The target was the histidine kinase domain of the sensor protein CitS from Bacillus subtilis.

Target sequence: AQTHEFSNKLYAILGLLELGEYDEAIDLIKEEYAIQNEQHDLLFHNIHSQQVQAILLGKISKASEKKVKLVIDENSSLAPLPAHIGLSHLITIIGNLIDNAFEAVAEQSVKEVLFFITDMGHDIVIEVSDTGPGVPPEKIEAVFERGYSSKGMRRGYGLANVKDSVRELGGWIELANQKTGGAVFTVFIPKEK

Starting minibinder sequence: MSLKHELTPLVAFAIREPGFNPEAFEEAKKIKDISKLSDEELEEYIEKFRKVKEEYEREIGEVQSLRIDPDGTKTYREIEKR

Computed backbone of the complex, before any changes:
């Protein structure tokens, strides 16, 4: 029933777009996803990368499926990115950091992930924090190595890929366990090649 | 490590943590482009924001941290819990 209703709404959205009724199409999409005006303004007006917007929209959907509260920090902002910071890098970095946070909170009673991105003119800063247990101190250096996983060898490549992608861009990574619980992964990417 | 490179994480922290030090948050938001700051301005901001970050680490913030630099160098820190 919901799948059938969703298909009908997709056709309505398509029709509005074909008629040039863009504002009405946008309103229908916001209603379907229950997107708050403040969150919409942040995502589409403060983050000036369609690639980052698309990745985040996908993760918002995934968070809903997983019953995780994914919040884009209201202080996020991003100017258009230079071409060498492409989609492949962004998917690897942003996608894997958020997926790692989803995994970290999977067995927690409070399942929250905060995404923050900002543009300092010189560098891009990307930060993902979670309400999970944090990284055990004895594992902190190991989480970025290929094959590491609390679940098995075949599931430990995400953070290693983040490390490699960040290094290819000339950036650096920070990881911190918070006193209040949870981990914060922060990536710094220079805008110059 | 350049002064701009040193300041970037401190400003990002101040922007992300407005509730800890609202004055630092407002000041950090006024910095539009770190690359346009003079060395004197960079040094002044670094000193100011470093003190805010150190206070946060002591009172609220972090218990362990790891940094991996572009050359692969790892810096690990452990901060005593209060």

All structures and binding outcomes described here were computed, and none was measured.

## Variant 1: T8H, G61E

In the starting design, the first parent, Thr8 of the binder's first helix lay against the target's Met120, Asp123 and Phe188 and hydrogen-bonded to Asp123. Gly61, in a binder loop, made a backbone hydrogen bond with the target's Lys179.

Replacing them with histidine and glutamate gave a large predicted loss, and the parent was kept. The model could not place the variant reliably. Histidine may have crowded its site, or the loop may have needed glycine's flexibility.

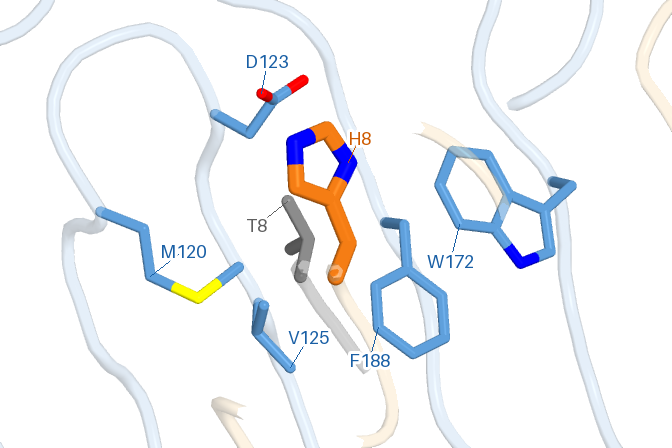
T8H near the target's Met120, Asp123 and Phe188, with the old side chain gray, the new one orange and target residues blue. Throughout, dashed lines are the polar contacts of just the one model drawn; only those that persist from model to model count as bonds in the text.

## Variant 2: K4A, K29Y, V63S, D69P

The binder's Val63, in its first strand, paired through its backbone with the target's Asn177 and rested on Asn177 and Lys179. Lys4 grazed the target's His122, Asp69 grazed Gly171 and Trp172, and Lys29 had no lasting contact.

The predicted effect was strongly negative, so the edits were dropped. No dependable binding geometry emerged. Proline lacks a backbone NH and often disrupts strands, making D69P a plausible but unisolated cause.

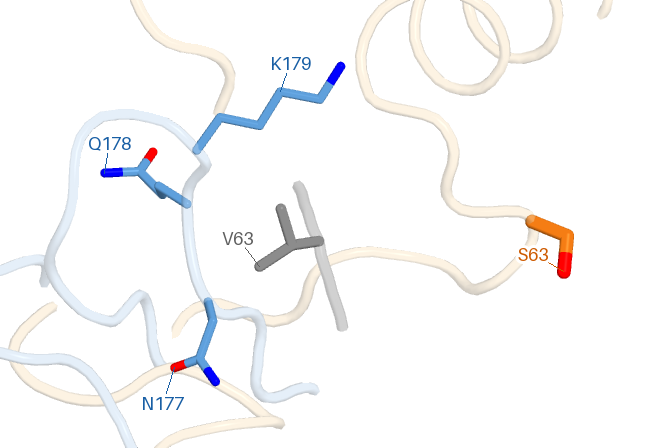
V63S, overlaid on the parent's pose, near the target's Asn177, Gln178 and Lys179.

## Variant 3: R16Y, D33S, Y76R, R82L

Arg16 of the binder lay on the target's Phe116 and formed a salt bridge with Glu127. The binder's Asp33 met the target's Gly121, Tyr76 met Ile140, and Arg82 brushed Lys179.

By the model, this variant was far less likely to bind, and it was discarded. Its position on the target was uncertain. Removing the charge opposite Glu127 and adding one beside nonpolar Ile140 could each have hurt.

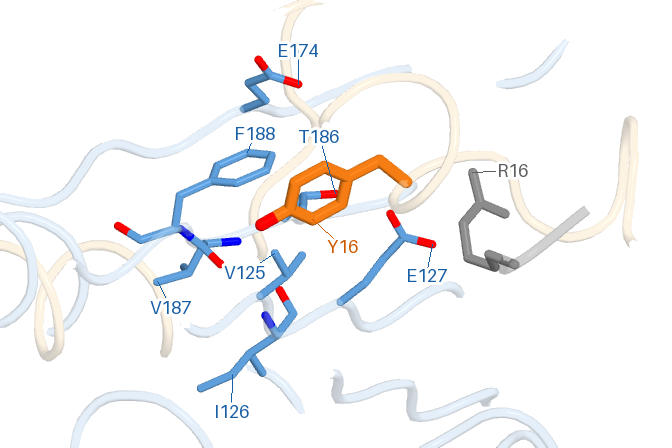
R16Y, overlaid on the parent's pose, near the target's Val125, Glu127 and Phe188.

## Variant 4: T8S

This edit removed only a methyl group from the binder's Thr8, which touched the target's Met120, Asp123 and Phe188.

It brought a predicted gain, and the variant became the parent. Ser8 no longer leaned on Met120 or Phe188, but it kept the hydrogen bond to Asp123 and added bonds to the backbone of His122 and Asp123. The binder's His5 also settled against Asp123. The smaller side chain probably let the hydroxyl nestle into this target loop.

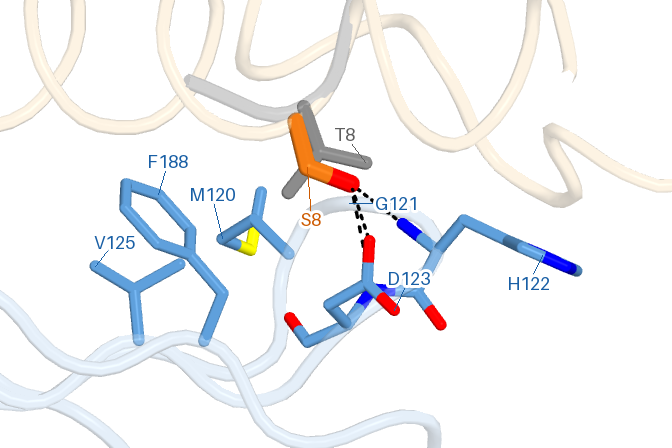
T8S beside the target's Met120, His122, Asp123 and Phe188.

## Variant 5: H5S

The binder's His5, one helical turn from Ser8, contacted the target's His122, Asp123, Trp172 and Pro190 and hydrogen-bonded to Asp123.

Serine here was predicted to impair binding and was not kept. It preserved the hydrogen bond and the Trp172 contact but no longer reached His122 or Pro190. The histidine ring apparently filled space that a small polar group could not.

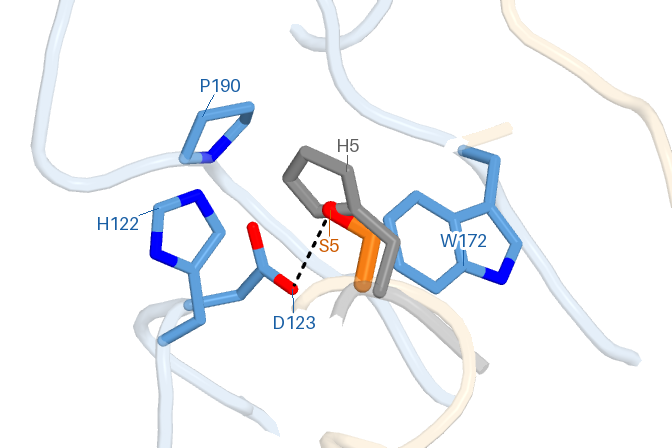
H5S among the target's His122, Asp123, Trp172 and Pro190.

## Variant 6: K81E

This edit reversed the charge of Lys81, near the binder's C-terminus, which had no persistent contact with the target.

Predicted binding was essentially unchanged, and the parent stayed. Glu81 also remained clear of the target, which probably explained why its charge mattered little.

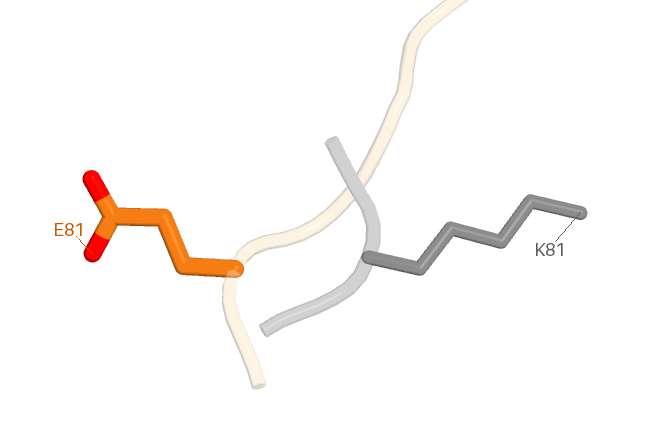
K81E, with no target residue near enough to be drawn.

## Variant 7: R58I, I60Q, D71N, E80N

In the binder's third helix, Arg58 made a hydrogen bond from its backbone to the target's Lys179, and Ile60 skimmed Lys179 and Thr180. The binder's Asp71 lightly touched the target's Arg167, while Glu80 had no regular partner.

The predicted effect was neutral, and the edits were left behind. Ile58 lost the bond, Gln60 and Asn71 remained marginal, and Asn80 stayed out of contact. These positions seemed peripheral, although opposing effects could have cancelled.

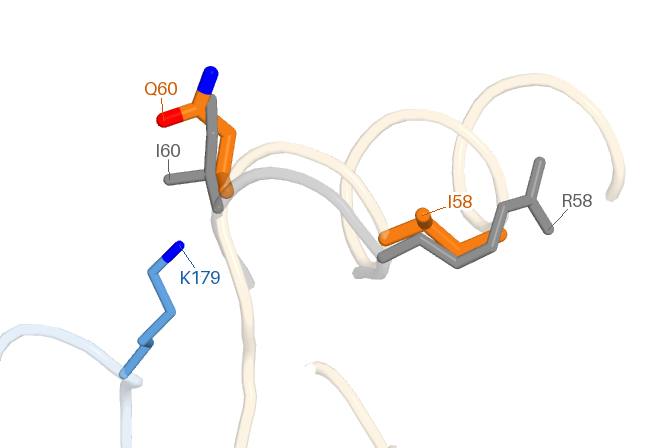
I60Q and R58I near the target's Lys179.

## Variant 8: S8L, R16Q, D69F, P70S

The binder's Ser8 bonded to the target's His122 and Asp123, and Arg16 paired with Glu127. Binder Asp69 sat at the fringe of Gly171 and Trp172, while Pro70 covered the target's Gly170, Gly171 and Trp172 and bonded through its backbone to Arg167.

A large predicted loss left the parent in place. The model found no trustworthy arrangement of the pair. Losing both the serine hydroxyl and the arginine charge may have unmoored the first helix, though the other edits could have contributed.

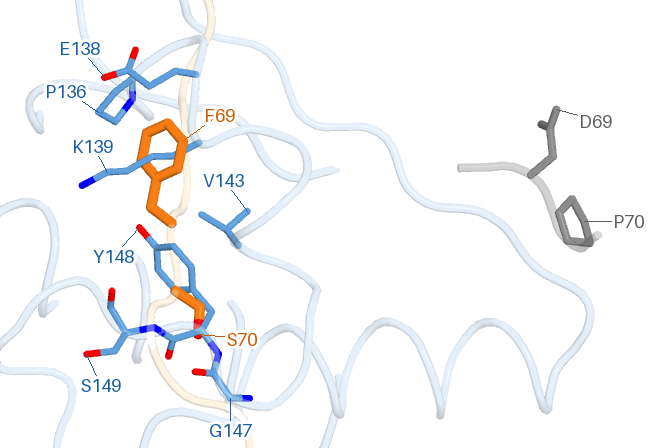
P70S and D69F, overlaid on the parent's pose, with the target's Pro136, Val143 and Tyr148.

## Variant 9: S8L, P9F, R16G, Y56Q

Besides Ser8 and Arg16, with their bonds to the target's Asp123 and Glu127, this variant changed the binder's Pro9, which sat on the target's Trp172 and Phe188, and Tyr56, which grazed Gln178.

Together the edits were predicted to impair binding severely, and none was retained. The complex was too uncertain to read contacts from. Bulk at positions 8 and 9 may have pushed the helix away, and glycine could neither form a salt bridge nor support a helix well.

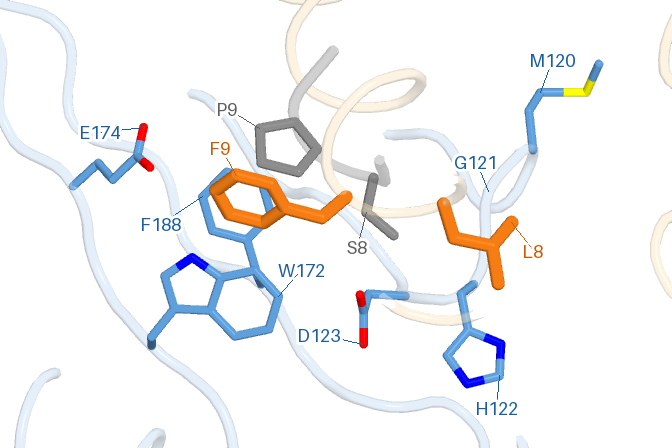
S8L and P9F, overlaid on the parent's pose, near the target's Asp123, Trp172 and Phe188.

## Variant 10: G19K, S35D, E62V, V63I

The binder's Gly19 and Ser35 had no stable target contacts. Its Glu62 rested on the target's Ala176, and Val63 lay along Asn177 and Lys179.

The predicted effect was positive, and all four edits passed into the new parent. Asp35 gained a hydrogen bond to the target's His122, despite lying near the like-charged Glu192. Val62 and Ile63 kept their predecessors' contacts, and Lys19 made none. The new bond or more nonpolar packing may have helped, but no single edit could be credited.

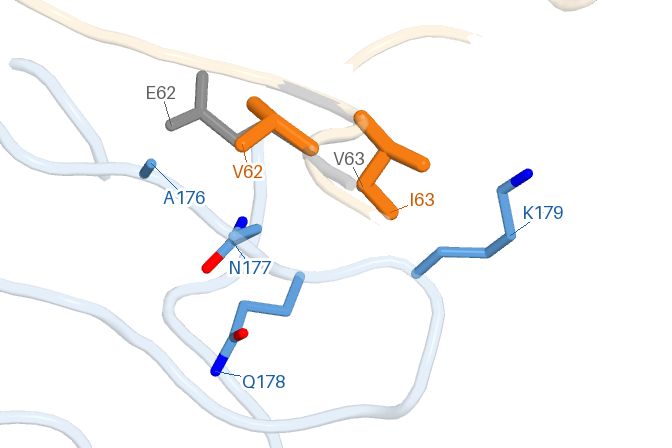
V63I and E62V along the target's Ala176, Asn177 and Lys179.

## Variant 11: A14L, Y76L

Ala14, in the binder's first helix, made no sustained contact with the target. Tyr76, in its second strand, leaned on the target's Ile140.

This variant was more likely to bind, by the model, and replaced the parent. Leu76 still met Ile140, and Leu14 stayed off the interface. The binder's Pro18 now touched the target's Asn75, and Gln64 bonded to the backbone of Pro137, while Val62 and Ser65 drew away from Ala176. Leucine may have suited Ile140 better, or Leu14 may have steadied the binder's fold.

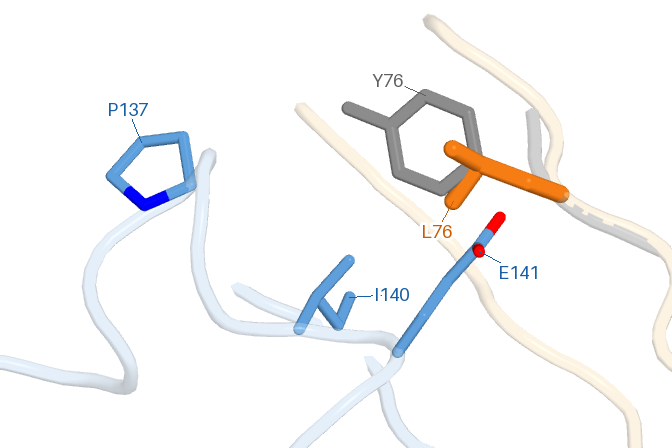
Y76L near the target's Pro137, Ile140 and Glu141.

## Variant 12: R67Y

Arg67, in the binder's first strand, stretched across the target's Trp172 and Glu174.

Tyrosine produced a predicted loss and was rejected. It touched the same residues, and the binder's Ser65 regained Ala176, but Pro70 lost its bond to the target's Arg167. A flexible, positive side chain probably suited this aromatic and acidic pair better than a neutral ring.

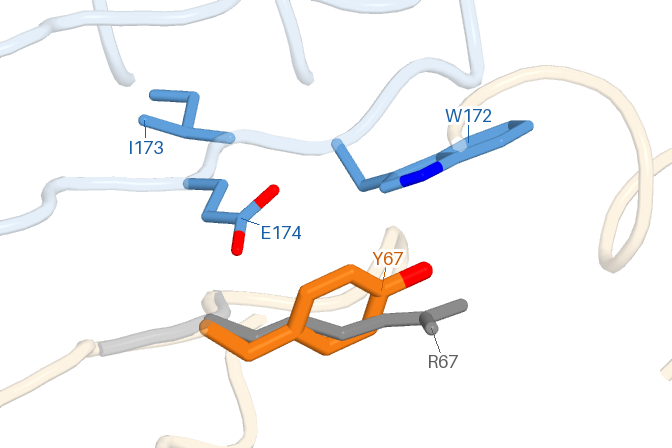
R67Y beside the target's Trp172, Ile173 and Glu174.

## Variant 13: I63T

The binder's Ile63 paired with the backbone of the target's Asn177 and laid its side chain against Asn177 and Lys179.

The model predicted little difference, so isoleucine stayed. Thr63 kept the backbone bond and the Lys179 contact but gave up packing on Asn177, and the binder's Gln64 lost its bond to the target's Pro137. Like valine and isoleucine, threonine is beta-branched and favors strands, which may have mattered more than its polarity.

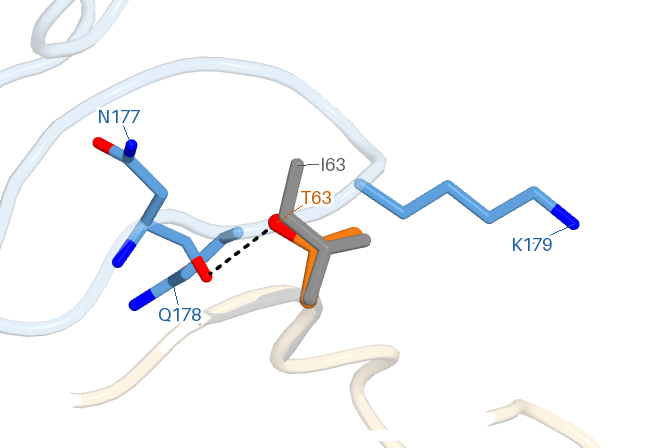
I63T along the target's Asn177, Gln178 and Lys179.

## Variant 14: P9D, A12E, R16K, I34L

Along the binder's first helix, Pro9 met the target's Trp172 and Phe188, Ala12 met Val125, and Arg16 met Phe116 and Glu127. The binder's loop residue Ile34 touched Gly121.

These edits were strongly negative in their predicted effect and went no further. Asp9 only brushed Trp172. Glu12 bonded to the His122 backbone but sat near the like-charged Asp123. Lys16 kept the salt bridge, Leu34 moved to His122, and the binder's Glu17 approached the target's Glu127. The binder's Met1, Lys4 and His5 all lost contacts, suggesting that acids on this largely nonpolar face had displaced the helix.

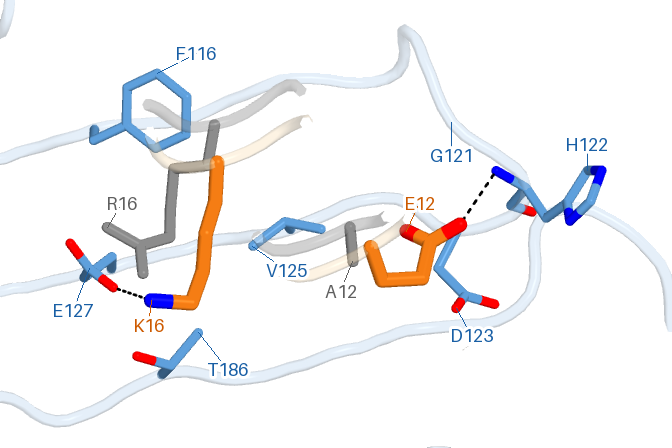
R16K and A12E, with the parent overlaid on the new pose, near the target's Phe116, Asp123, Val125 and Glu127.

## Variant 15: H5S, P9R

The binder's His5 spanned the target's His122, Asp123, Trp172 and Pro190, and Pro9 lay on Trp172 and Phe188.

The variant was less likely to bind, according to the model, and was set aside. Arg9 formed a salt bridge with the target's Glu174 and kept Phe188, but the binder's Lys53 lost its own bridge to Glu174. Ser5 held only Trp172, and Ser8 lost its bond to the Asp123 side chain. Since H5S alone had already given a predicted loss, the effect of P9R remained unclear.

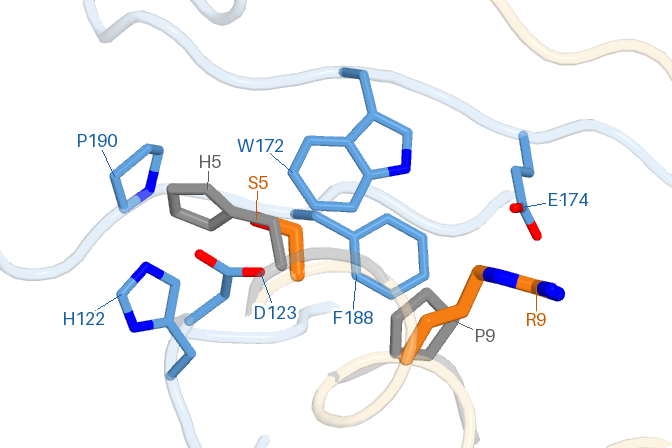
H5S and P9R near the target's Asp123, Trp172, Glu174 and Phe188.

## Variant 16: V62A, L66M

The binder's Val62 skimmed the target's Ala176, Asn177 and Gln178. Leu66, in the first strand, fitted against the target's Ile140, Glu141 and Phe144 and paired with the Leu175 backbone.

The result was a large predicted loss, and the parent was retained. Met66 kept the same partners and Ala62 remained marginal. Elsewhere, the binder's Lys53 and Gln64 lost their bonds to the target's Glu174 and Pro137, while Arg58 and Ser65 picked up Lys179 and Ala176. These shifts did not readily explain so large a drop.

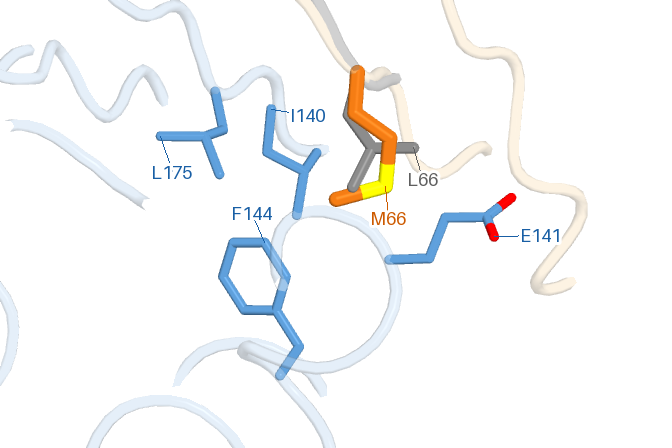
L66M against the target's Ile140, Glu141, Phe144 and Leu175.

## Variant 17: L66W, P70Y

Aromatic residues replaced the binder's Leu66, seated on the target's Ile140, Glu141 and Phe144, and Pro70, which covered Gly170, Gly171 and Trp172 and bonded to Arg167.

The pair was predicted to impair binding and was not adopted. Trp66 kept the backbone pairing and Ile140 but left Glu141 and Phe144 for Pro137 and Leu175. Tyr70 merely rested on Arg167, and the binder's Gln64 lost its Ile140 contact and its bond to Pro137. Either ring may have been too large for its site.

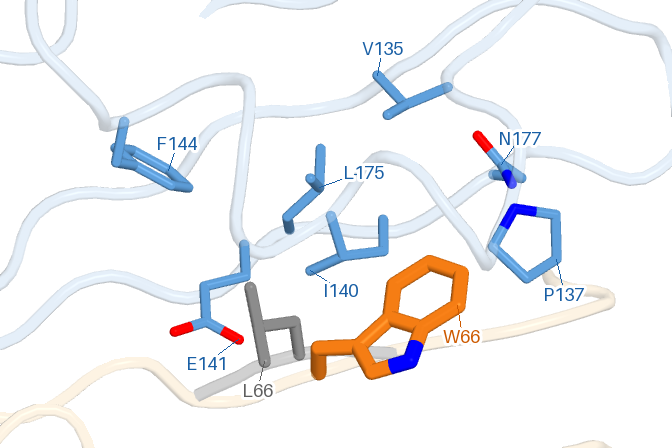
L66W among the target's Pro137, Ile140, Phe144 and Leu175.

## What the predictions favored

The best design was variant 11, carrying T8S, A14L, G19K, S35D, E62V, V63I and Y76L. It had a confidently modelled interface and a large predicted gain over the start.

Final sequence: MSLKHELSPLVAFLIREPKFNPEAFEEAKKIKDIDKLSDEELEEYIEKFRKVKEEYEREIGVIQSLRIDPDGTKTLREIEKR

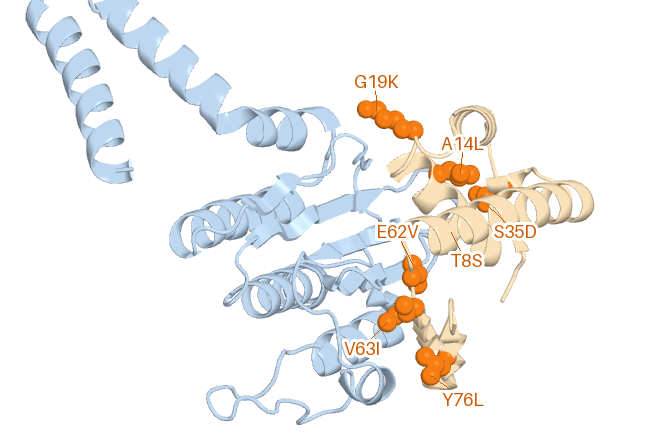
The final complex, with the target pale blue, the binder pale orange and side chains that differ from the start as orange spheres.

On the binder's first helix, the predictions favored a small hydroxyl at position 8 for the target's His122 and Asp123, and histidine over serine at 5. Compact Pro9 and Ala12 covered the target's Trp172, Phe188 and Val125, and Arg16 paired with Glu127, although these three positions were only ever changed alongside others.

The binder's first strand paired with the target's backbone through positions 63, 66 and 68, at Asn177, Leu175 and Ile173. The predictions accepted beta-branched residues at 63 and preferred arginine to tyrosine at 67, beside the target's Trp172 and Glu174. Less certainly, they favored leucines at 66 and 76 against the target's Ile140, and proline at 70 over Gly170 and Gly171.

Variants with bulk at binder positions 8, 9 or 70, acids at 9 and 12, proline in the first strand, or a replacement for Arg16 or Leu66 all had predicted losses. Those edits came in groups, so they are features to avoid provisionally.